# Changing a minibinder against an archaeal HTH-type regulator

A phenylalanine projects from a strand of the target, a putative archaeal HTH-type transcriptional regulatory protein, near an aspartate and a glutamine. Beyond it lies a helix bearing leucines and a valine. A 92-residue minibinder was modelled against this surface.

Target sequence: MDTTIDVAIKLEELFGQELIKPVEILEPAAPVSREGGRIDDKVLSHLADIGFDVFPTAQSPFNAITQKEDLVVLTGVGKFSSTMLKKARLMSSLSIVTKTFSAVIVDGESKVERVEETAVIESRELERIGKTSEFADLMSEKQDK

Starting binder: GKLKIIINFEPDPKKLSDRQFQLVSIILKLVRSVVRNLVKKIADMEKKGESDDEIKKVVDTYEKLMEMLSPLFNSDPFGNGVTFDFKFEYIN

The predicted pose of the binder on its target:
Amino acid sequence: MDTTIDVAIKLEELFGQELIKPVEILEPAAPVSREGGRIDDKVLSHLADIGFDVFPTAQSPFNAITQKEDLVVLTGVGKFSSTMLKKARLMSSLSIVTKTFSAVIVDGESKVERVEETAVIESRELERIGKTSEFADLMSEKQDK
Amino acid sequence: GKLKIIINFEPDPKKLSDRQFQLVSIILKLVRSVVRNLVKKIADMEKKGESDDEIKKVVDTYEKLMEMLSPLFNSDPFGNGVTFDFKFEYIN
């Protein structure tokens, strides 16, 4: 039984053409819009400043989805703690099944560089980053360890 | 076996702002990736002769993981006016 073909047909029927539009940068030269939402967190604001589109959330194991072109990162912000480690493992599981990336930005010193597939990045490491490509390189470096 | 996918999405996509549409497009790409991964996982489990109960547990696990995305539709740029629900059913 070919379940892959059945699934593909059903998805196209349910979503319609307008939902299938590719994800593009609609305002490639513009900064993050203040009308699109508020970014109260200093770390998330910095990610927006270096070029990410940031979509905050209040009630997930992560604090935002951050996105630049095809790079999609489940993004957590917090203190290094046992609670943060539990959230990082959930974020890792989600990123694996969705084929996205996962990172937590921690305040202060981190005792680990990764939790499963979730990169652990210190806020001071983030402060040295000015471009989205530099963030992607740092995240990949942490995940290779 | 077959994987049946039921998805409910409101509001009408024609009424979304560009930023709302961007987030929706991201989420739909994630859903597509999850569905492809799950179908492959089920096929591999069937080839190994794993039971329908074990396959249903995997389907339930993937569904629960995807439920972690639902709060995005209660946050900026959507606020509280979006419904996005889905369900996976394994049919043997």

The structures and outcomes described here are all computed predictions, unverified by experiment. Each round altered the baseline, meaning the best design up to that point.

## I7V/L30M

Consider I7V/L30M: relative to the starting design, predicted affinity rose, and this became the baseline. On the binder's first strand, Val7 gave up the packing that isoleucine had made on target Leu11 and Phe15. On its first helix, Met30 kept leucine's contacts with target Thr98 and Thr100. Flexible methionine may have fitted there better, but the pose shifted and neither change was tested alone.

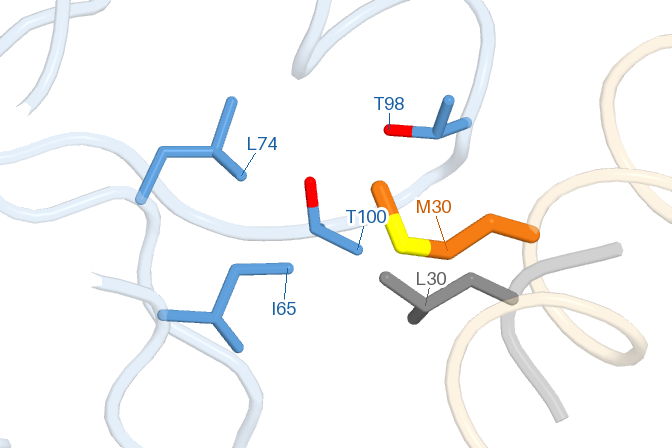
L30M near target Thr98 and Thr100, with the old side chain gray, the new one orange and target residues blue. Each close-up shows one of several predicted models, with close polar atoms joined by dashes; the text counts only contacts that most of the models share.

## K4F/I26F

The K4F/I26F variant was expected to bind far more weakly and was dropped. The model could not place it reliably. Binder Lys4 had made no consistent contact, whereas Ile26, on the first helix, had nestled against target Phe55, Gln67 and Val72. A ring may have overcrowded that spot, though K4F could have contributed.

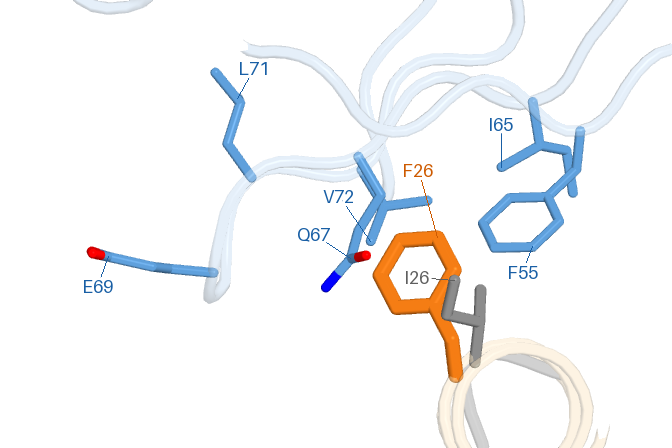
I26F laid onto the earlier pose, beside target Phe55, Gln67 and Val72.

## I26L/M68Q

Carrying I26L/M68Q, the binder was predicted to bind less readily, so the baseline stayed. Binder Leu26 kept isoleucine's partners. On the second helix, Gln68 still touched target Pro61 and Leu90, but lost methionine's packing on Leu94 and its backbone hydrogen bond to Ser60. A polar amide plausibly suited this greasy patch poorly, although the two changes were not separated.

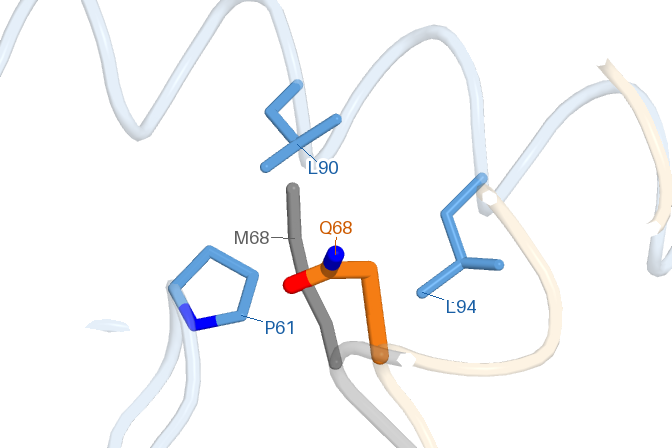
M68Q with target Pro61, Leu90 and Leu94.

## I26V

Swapped into the baseline, I26V impaired modelled binding and was discarded. Binder Val26 still met target Gln67 and Val72 but no longer reached Phe55. Valine is one carbon shorter than isoleucine, suggesting that the site needed that reach.

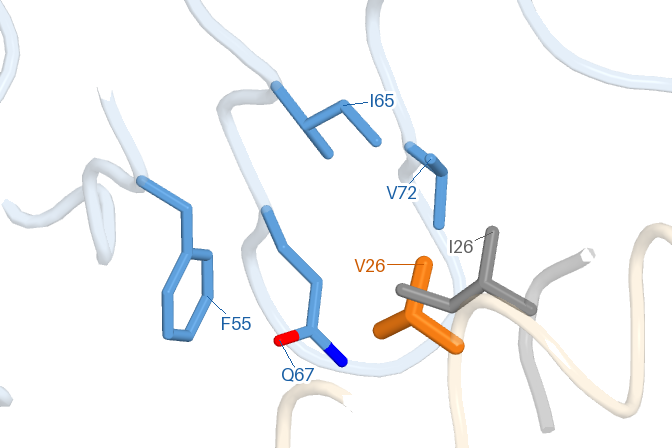
I26V among target Phe55, Ile65, Gln67 and Val72.

## I5T/N37A

Introducing I5T/N37A gave much looser predicted binding, and neither change was kept. Binder Asn37, on the first helix, had hydrogen-bonded to the backbone of target Val97, which alanine only grazed. Binder Val34 also lost its backbone bond to that residue. Position 5, on the binder's first strand, had no lasting contact before or after, although threonine could have disturbed the strand itself.

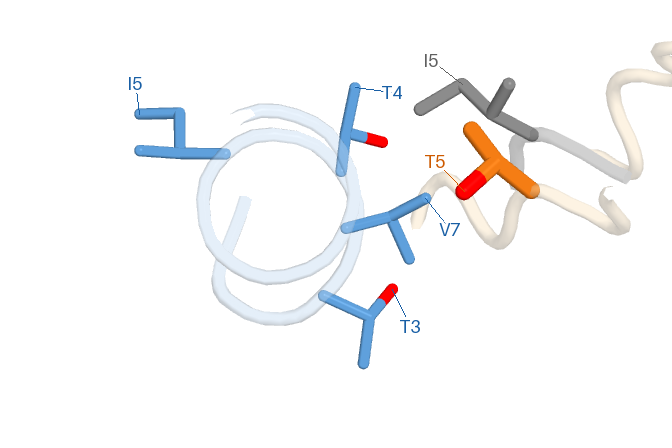
I5T near target Thr3, Thr4, Ile5 and Val7.

## L23Y

L23Y produced looser computed binding than the baseline and was set aside. Binder Tyr23, on the first helix, lay against target Phe55 as leucine had. However, the pose moved, and the binder's second helix lost contacts with target Ser60, Pro61 and Ile65. The larger ring may have pushed the binder out of position.

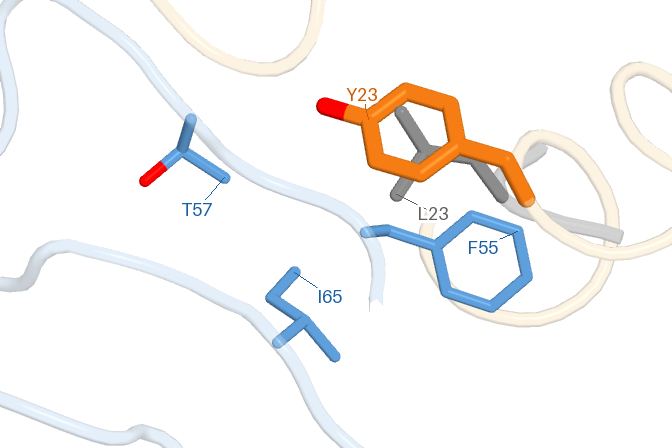
L23Y near target Phe55, Thr57 and Ile65, with the old binder laid onto the new pose.

## R19I

With R19I, predicted affinity fell sharply, and the baseline stood. Binder Arg19, early in the first helix, had rested on target Phe55 while hydrogen-bonding to the backbone of Val54. Isoleucine has neither arginine's length nor its hydrogen-bonding tip, which may explain why no dependable pose emerged.

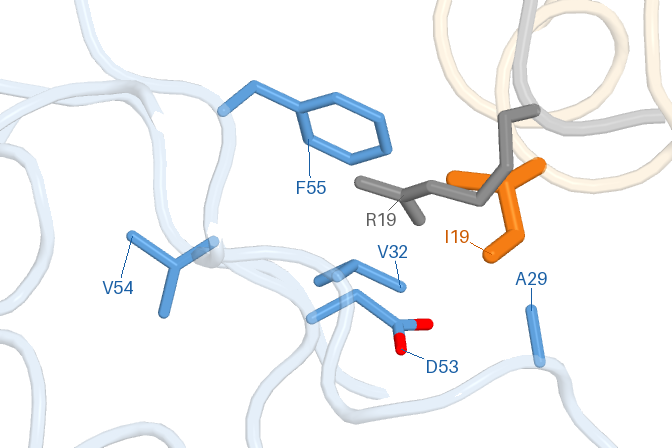
R19I laid onto the earlier pose, near target Asp53, Val54 and Phe55.

## P13E/R32I/S33N

The P13E/R32I/S33N variant was expected to bind more strongly and became the baseline. On the binder's first helix, Asn33 kept serine's packing on target Thr98 and Lys99 and added a hydrogen bond to the Thr98 backbone. Binder Ile32 gave up arginine's salt bridge to target Glu12, while the binder's new loop glutamate made no regular contact. The added hydrogen bond was a plausible source of the gain, but was never isolated.

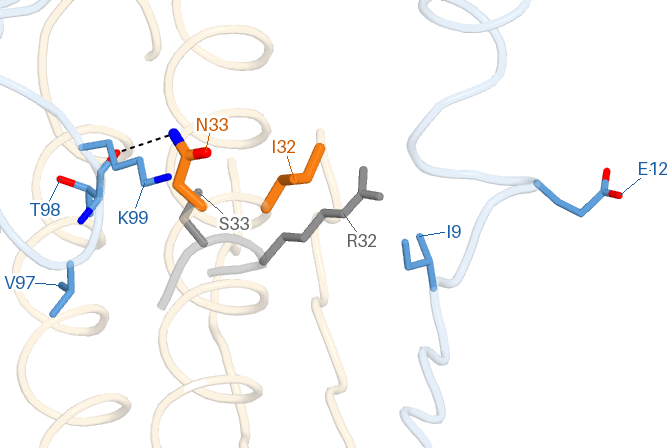
S33N and R32I with target Glu12, Thr98 and Lys99.

## P11V

Bearing P11V, the binder was modelled to bind more readily, and the change was carried forward. Both proline and valine, on the binder's first strand, only brushed target Glu13, so direct contacts did not explain the gain. Valine favors strands and restores the backbone NH that proline lacks, which may have helped the strand settle.

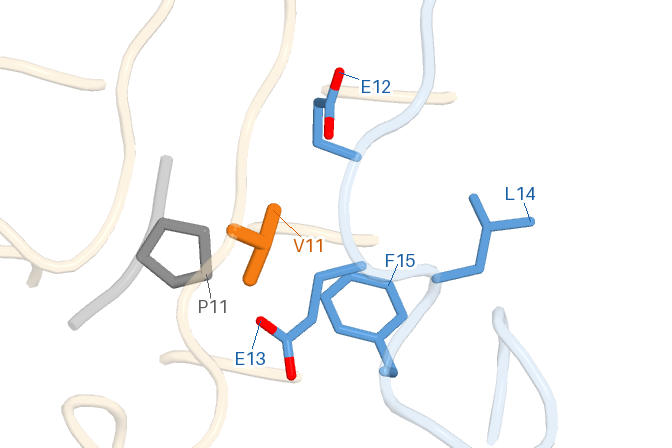
P11V near target Glu12, Glu13, Leu14 and Phe15.

## N37S

Placed in the baseline, N37S left predicted binding about the same and was not adopted. Binder Asn37 had been hydrogen-bonding to the backbones of target Ile96 and Val97. Serine lost these bonds, and binder Val34 lost its bond to target Val97. They therefore seemed dispensable, casting suspicion on I5T in the earlier I5T/N37A pair.

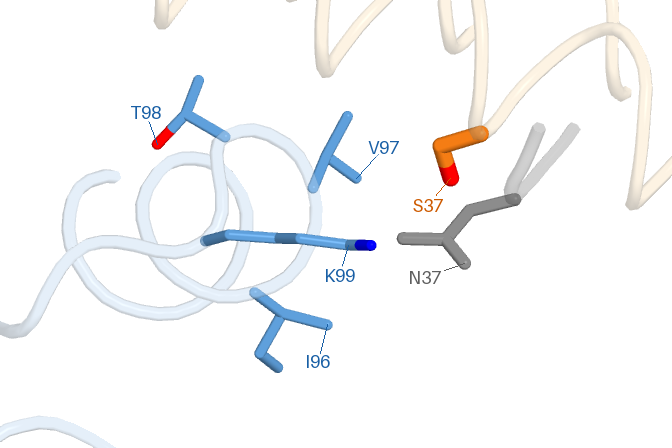
N37S beside target Ile96, Val97, Thr98 and Lys99.

## V11H/R19V

Introducing V11H/R19V loosened modelled binding greatly, and the pair was dropped. Binder His11 made only glancing contacts in a shifted pose. Binder Val19 still touched target Phe55 but could not hydrogen-bond to the Val54 backbone. Together with R19I, this suggested that nonpolar packing could not replace arginine, though histidine may have shared the blame.

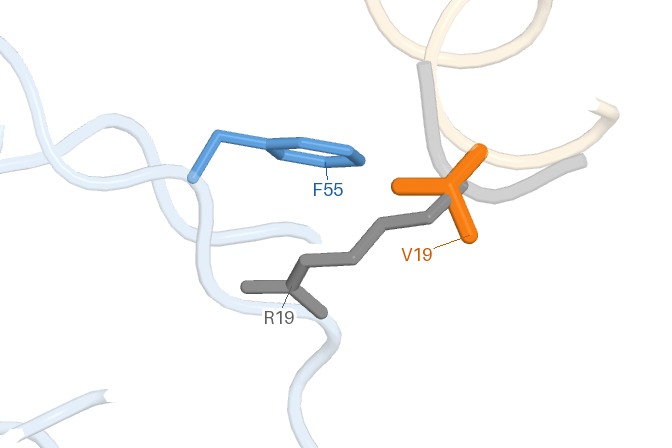
R19V beside target Phe55, with the old binder laid onto the new pose.

## F21L

F21L produced roughly equivalent predicted binding, leaving the baseline in place. Binder Phe21, on the first helix, had by now only skimmed target Glu18, and leucine found no regular partner. The ring apparently contributed little.

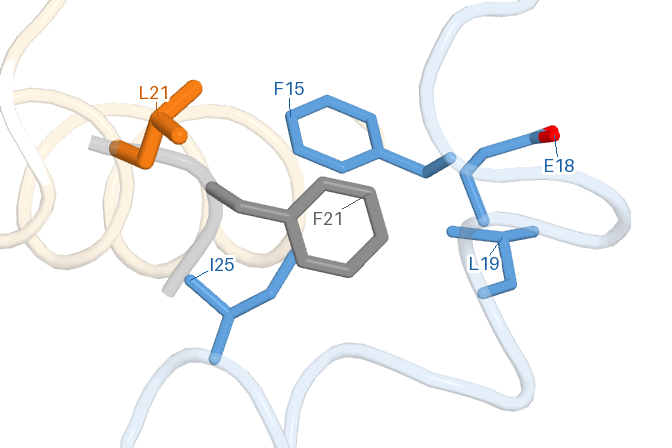
F21L near target Phe15, Glu18, Leu19 and Ile25.

## L23T

With L23T, computed affinity dropped steeply, and leucine was retained. Binder Thr23 still touched target Phe55, but a small, polar side chain would cover a ring less well, and threonine is less comfortable in a helix. Since tyrosine had also fared worse, this position seemed to favor a medium-sized hydrophobic residue.

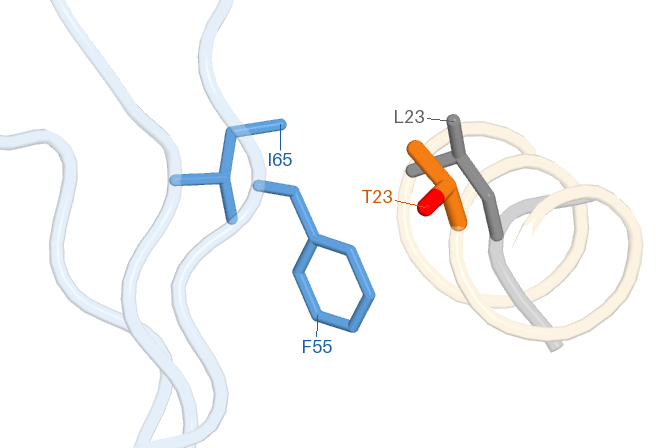
L23T with target Phe55 and Ile65.

## F9T/V39I

The F9T/V39I variant was expected to bind on par with the baseline and was not kept. On the binder's first strand, Thr9 preserved phenylalanine's packing on target Leu11 and added backbone hydrogen bonds to Lys10 and Glu12. On the first helix, binder Ile39 reached target Val7 as well as Ile5. These gains may have been offset by binder Met68 leaving target Leu94.

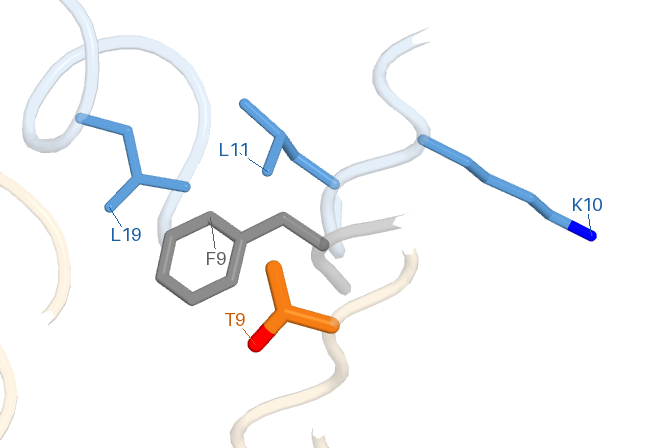
F9T near target Lys10, Leu11 and Leu19.

## F9V/I26A/L65Y

Carrying F9V/I26A/L65Y, the binder was predicted to bind far less readily, and the baseline held. Binder Val9 lost target Leu11, while Tyr65, on the second helix, kept leucine's contacts with target Ser93, Leu94 and Val97. Binder Ala26 lost target Phe55 and scarcely reached Gln67 or Val72, and nearby binder Gln22 lost its hold on target Phe55 and Gln67. Given I26V, alanine was a likely contributor, though not a proven one.

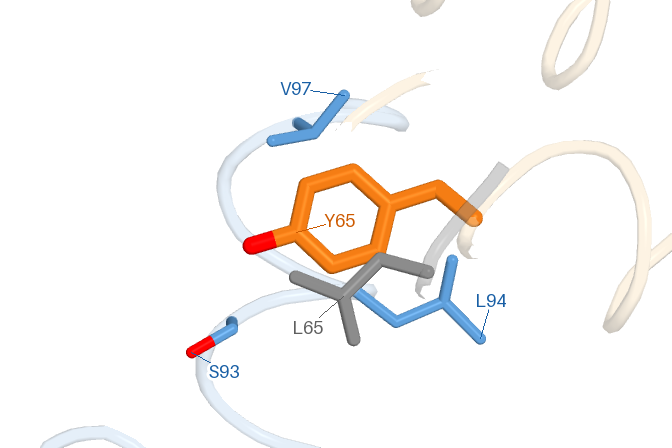
L65Y against target Ser93, Leu94 and Val97.

## D12Y/I42T

Swapped into the baseline, D12Y/I42T made little difference to modelled binding and was passed over. Binder Asp12, in a loop, had sat near the like-charged target Glu13. Tyrosine removed that pairing without gaining a stable contact, so any repulsion was probably mild. Binder position 42, on the first helix, stayed clear of the target.

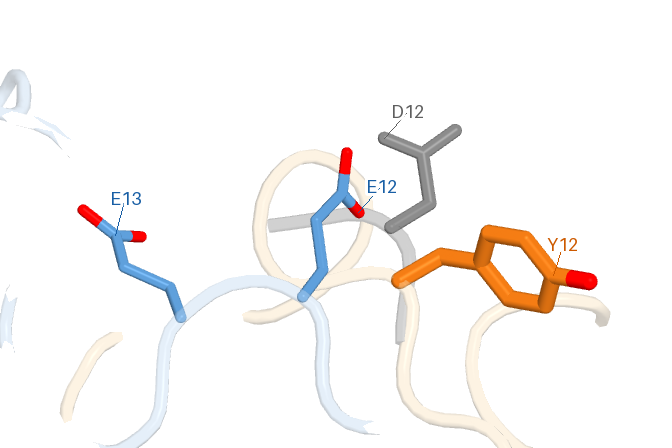
D12Y near target Glu12 and Glu13.

## L65K

Introducing L65K gave much looser predicted binding, and it was discarded. Binder Lys65 hydrogen-bonded to target Ser93 and still touched Val97, but lost Leu94, while binder Met68 lost target Leu90. The new bond probably could not repay the cost of putting a charge against a largely hydrophobic helix face.

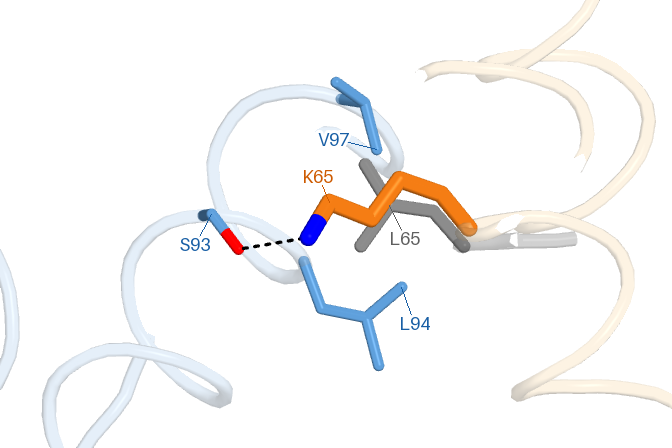
L65K against target Ser93, Leu94 and Val97.

## K2N/I5R/E10N

K2N/I5R/E10N produced far weaker computed binding and was not retained. Binder Ile5 had packed on target Val7 and paired its backbone with Asp6. Arginine lay against target Phe15 and Leu19 instead, suggesting that the strand had been displaced. Binder positions 2 and 10 made little contact in either design. As with I5T, suspicion fell on a polar residue at position 5, though neither was tested alone.

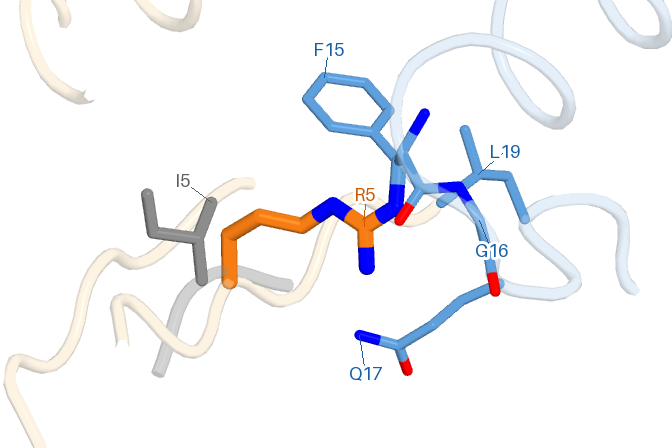
I5R near target Phe15 and Leu19, with the old binder laid onto the new pose.

## F9V/E13A/I42V

With F9V/E13A/I42V, predicted affinity was essentially unchanged, and the baseline remained. Binder Val9 lost target Leu11, binder Ala13 lost glutamate's hydrogen bond to target Gln17, and binder Val42 made no lasting contact. These interactions seemed expendable, pointing to I26A or L65Y in the earlier F9V/I26A/L65Y variant.

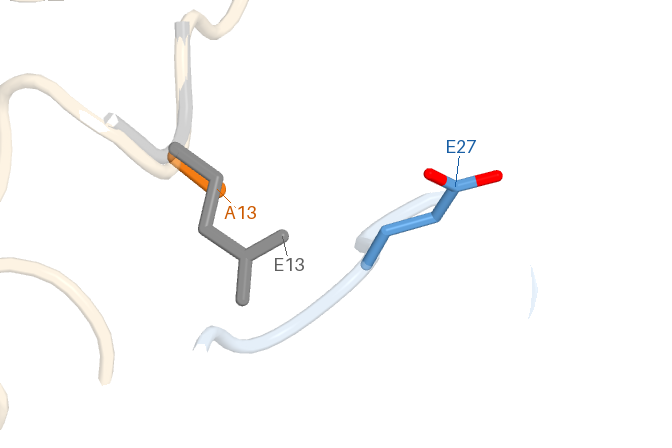
E13A near target Glu27, with the old binder laid onto the new pose.

## The resulting design

The best design combined I7V/P11V/P13E/L30M/R32I/S33N. It was predicted to bind far better than the starting binder, with a confidently modelled interface.

Final binder: GKLKIIVNFEVDEKKLSDRQFQLVSIILKMVINVVRNLVKKIADMEKKGESDDEIKKVVDTYEKLMEMLSPLFNSDPFGNGVTFDFKFEYIN

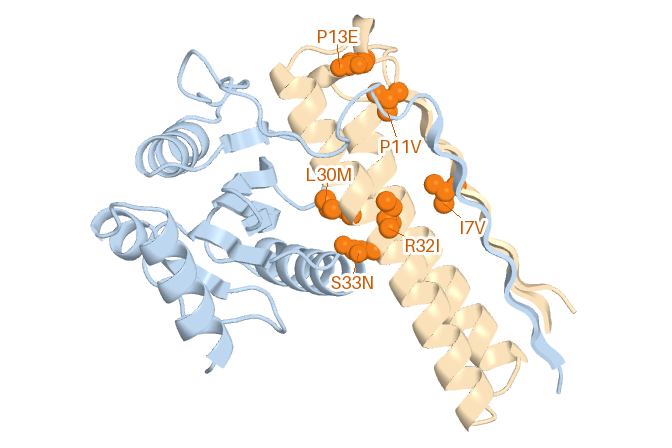
The final complex, with the target pale blue, the binder pale orange and side chains that differ from the start shown as orange spheres.

## What this target wants from a binder

Around target Phe55, the predictions favor binder Arg19 reaching the Val54 backbone, with leucine at binder position 23 and isoleucine at 26 for close hydrophobic packing. They disfavor shortening any of these or putting rings at 23 or 26. Binder Gln22, never varied, added hydrogen bonds to target Asp53 and Gln67.

Along the target helix bearing Leu90, Leu94 and Val97, the predictions favor nonpolar partners such as binder Leu65 and Met68, and argue especially against lysine at 65. Near target Thr98, binder Met30 and a hydrogen-bonding Asn33 belonged to improved designs, although their individual contributions remained unknown.

The binder's first strand paired with the target's N-terminal strand in the final model. There the predictions favor valine over proline at binder position 11 and, less certainly, a hydrophobic residue at 5. Binder positions 9, 12, 13, 21, 37, 39 and 42 tolerated substitutions, offering the most apparent freedom for redesign.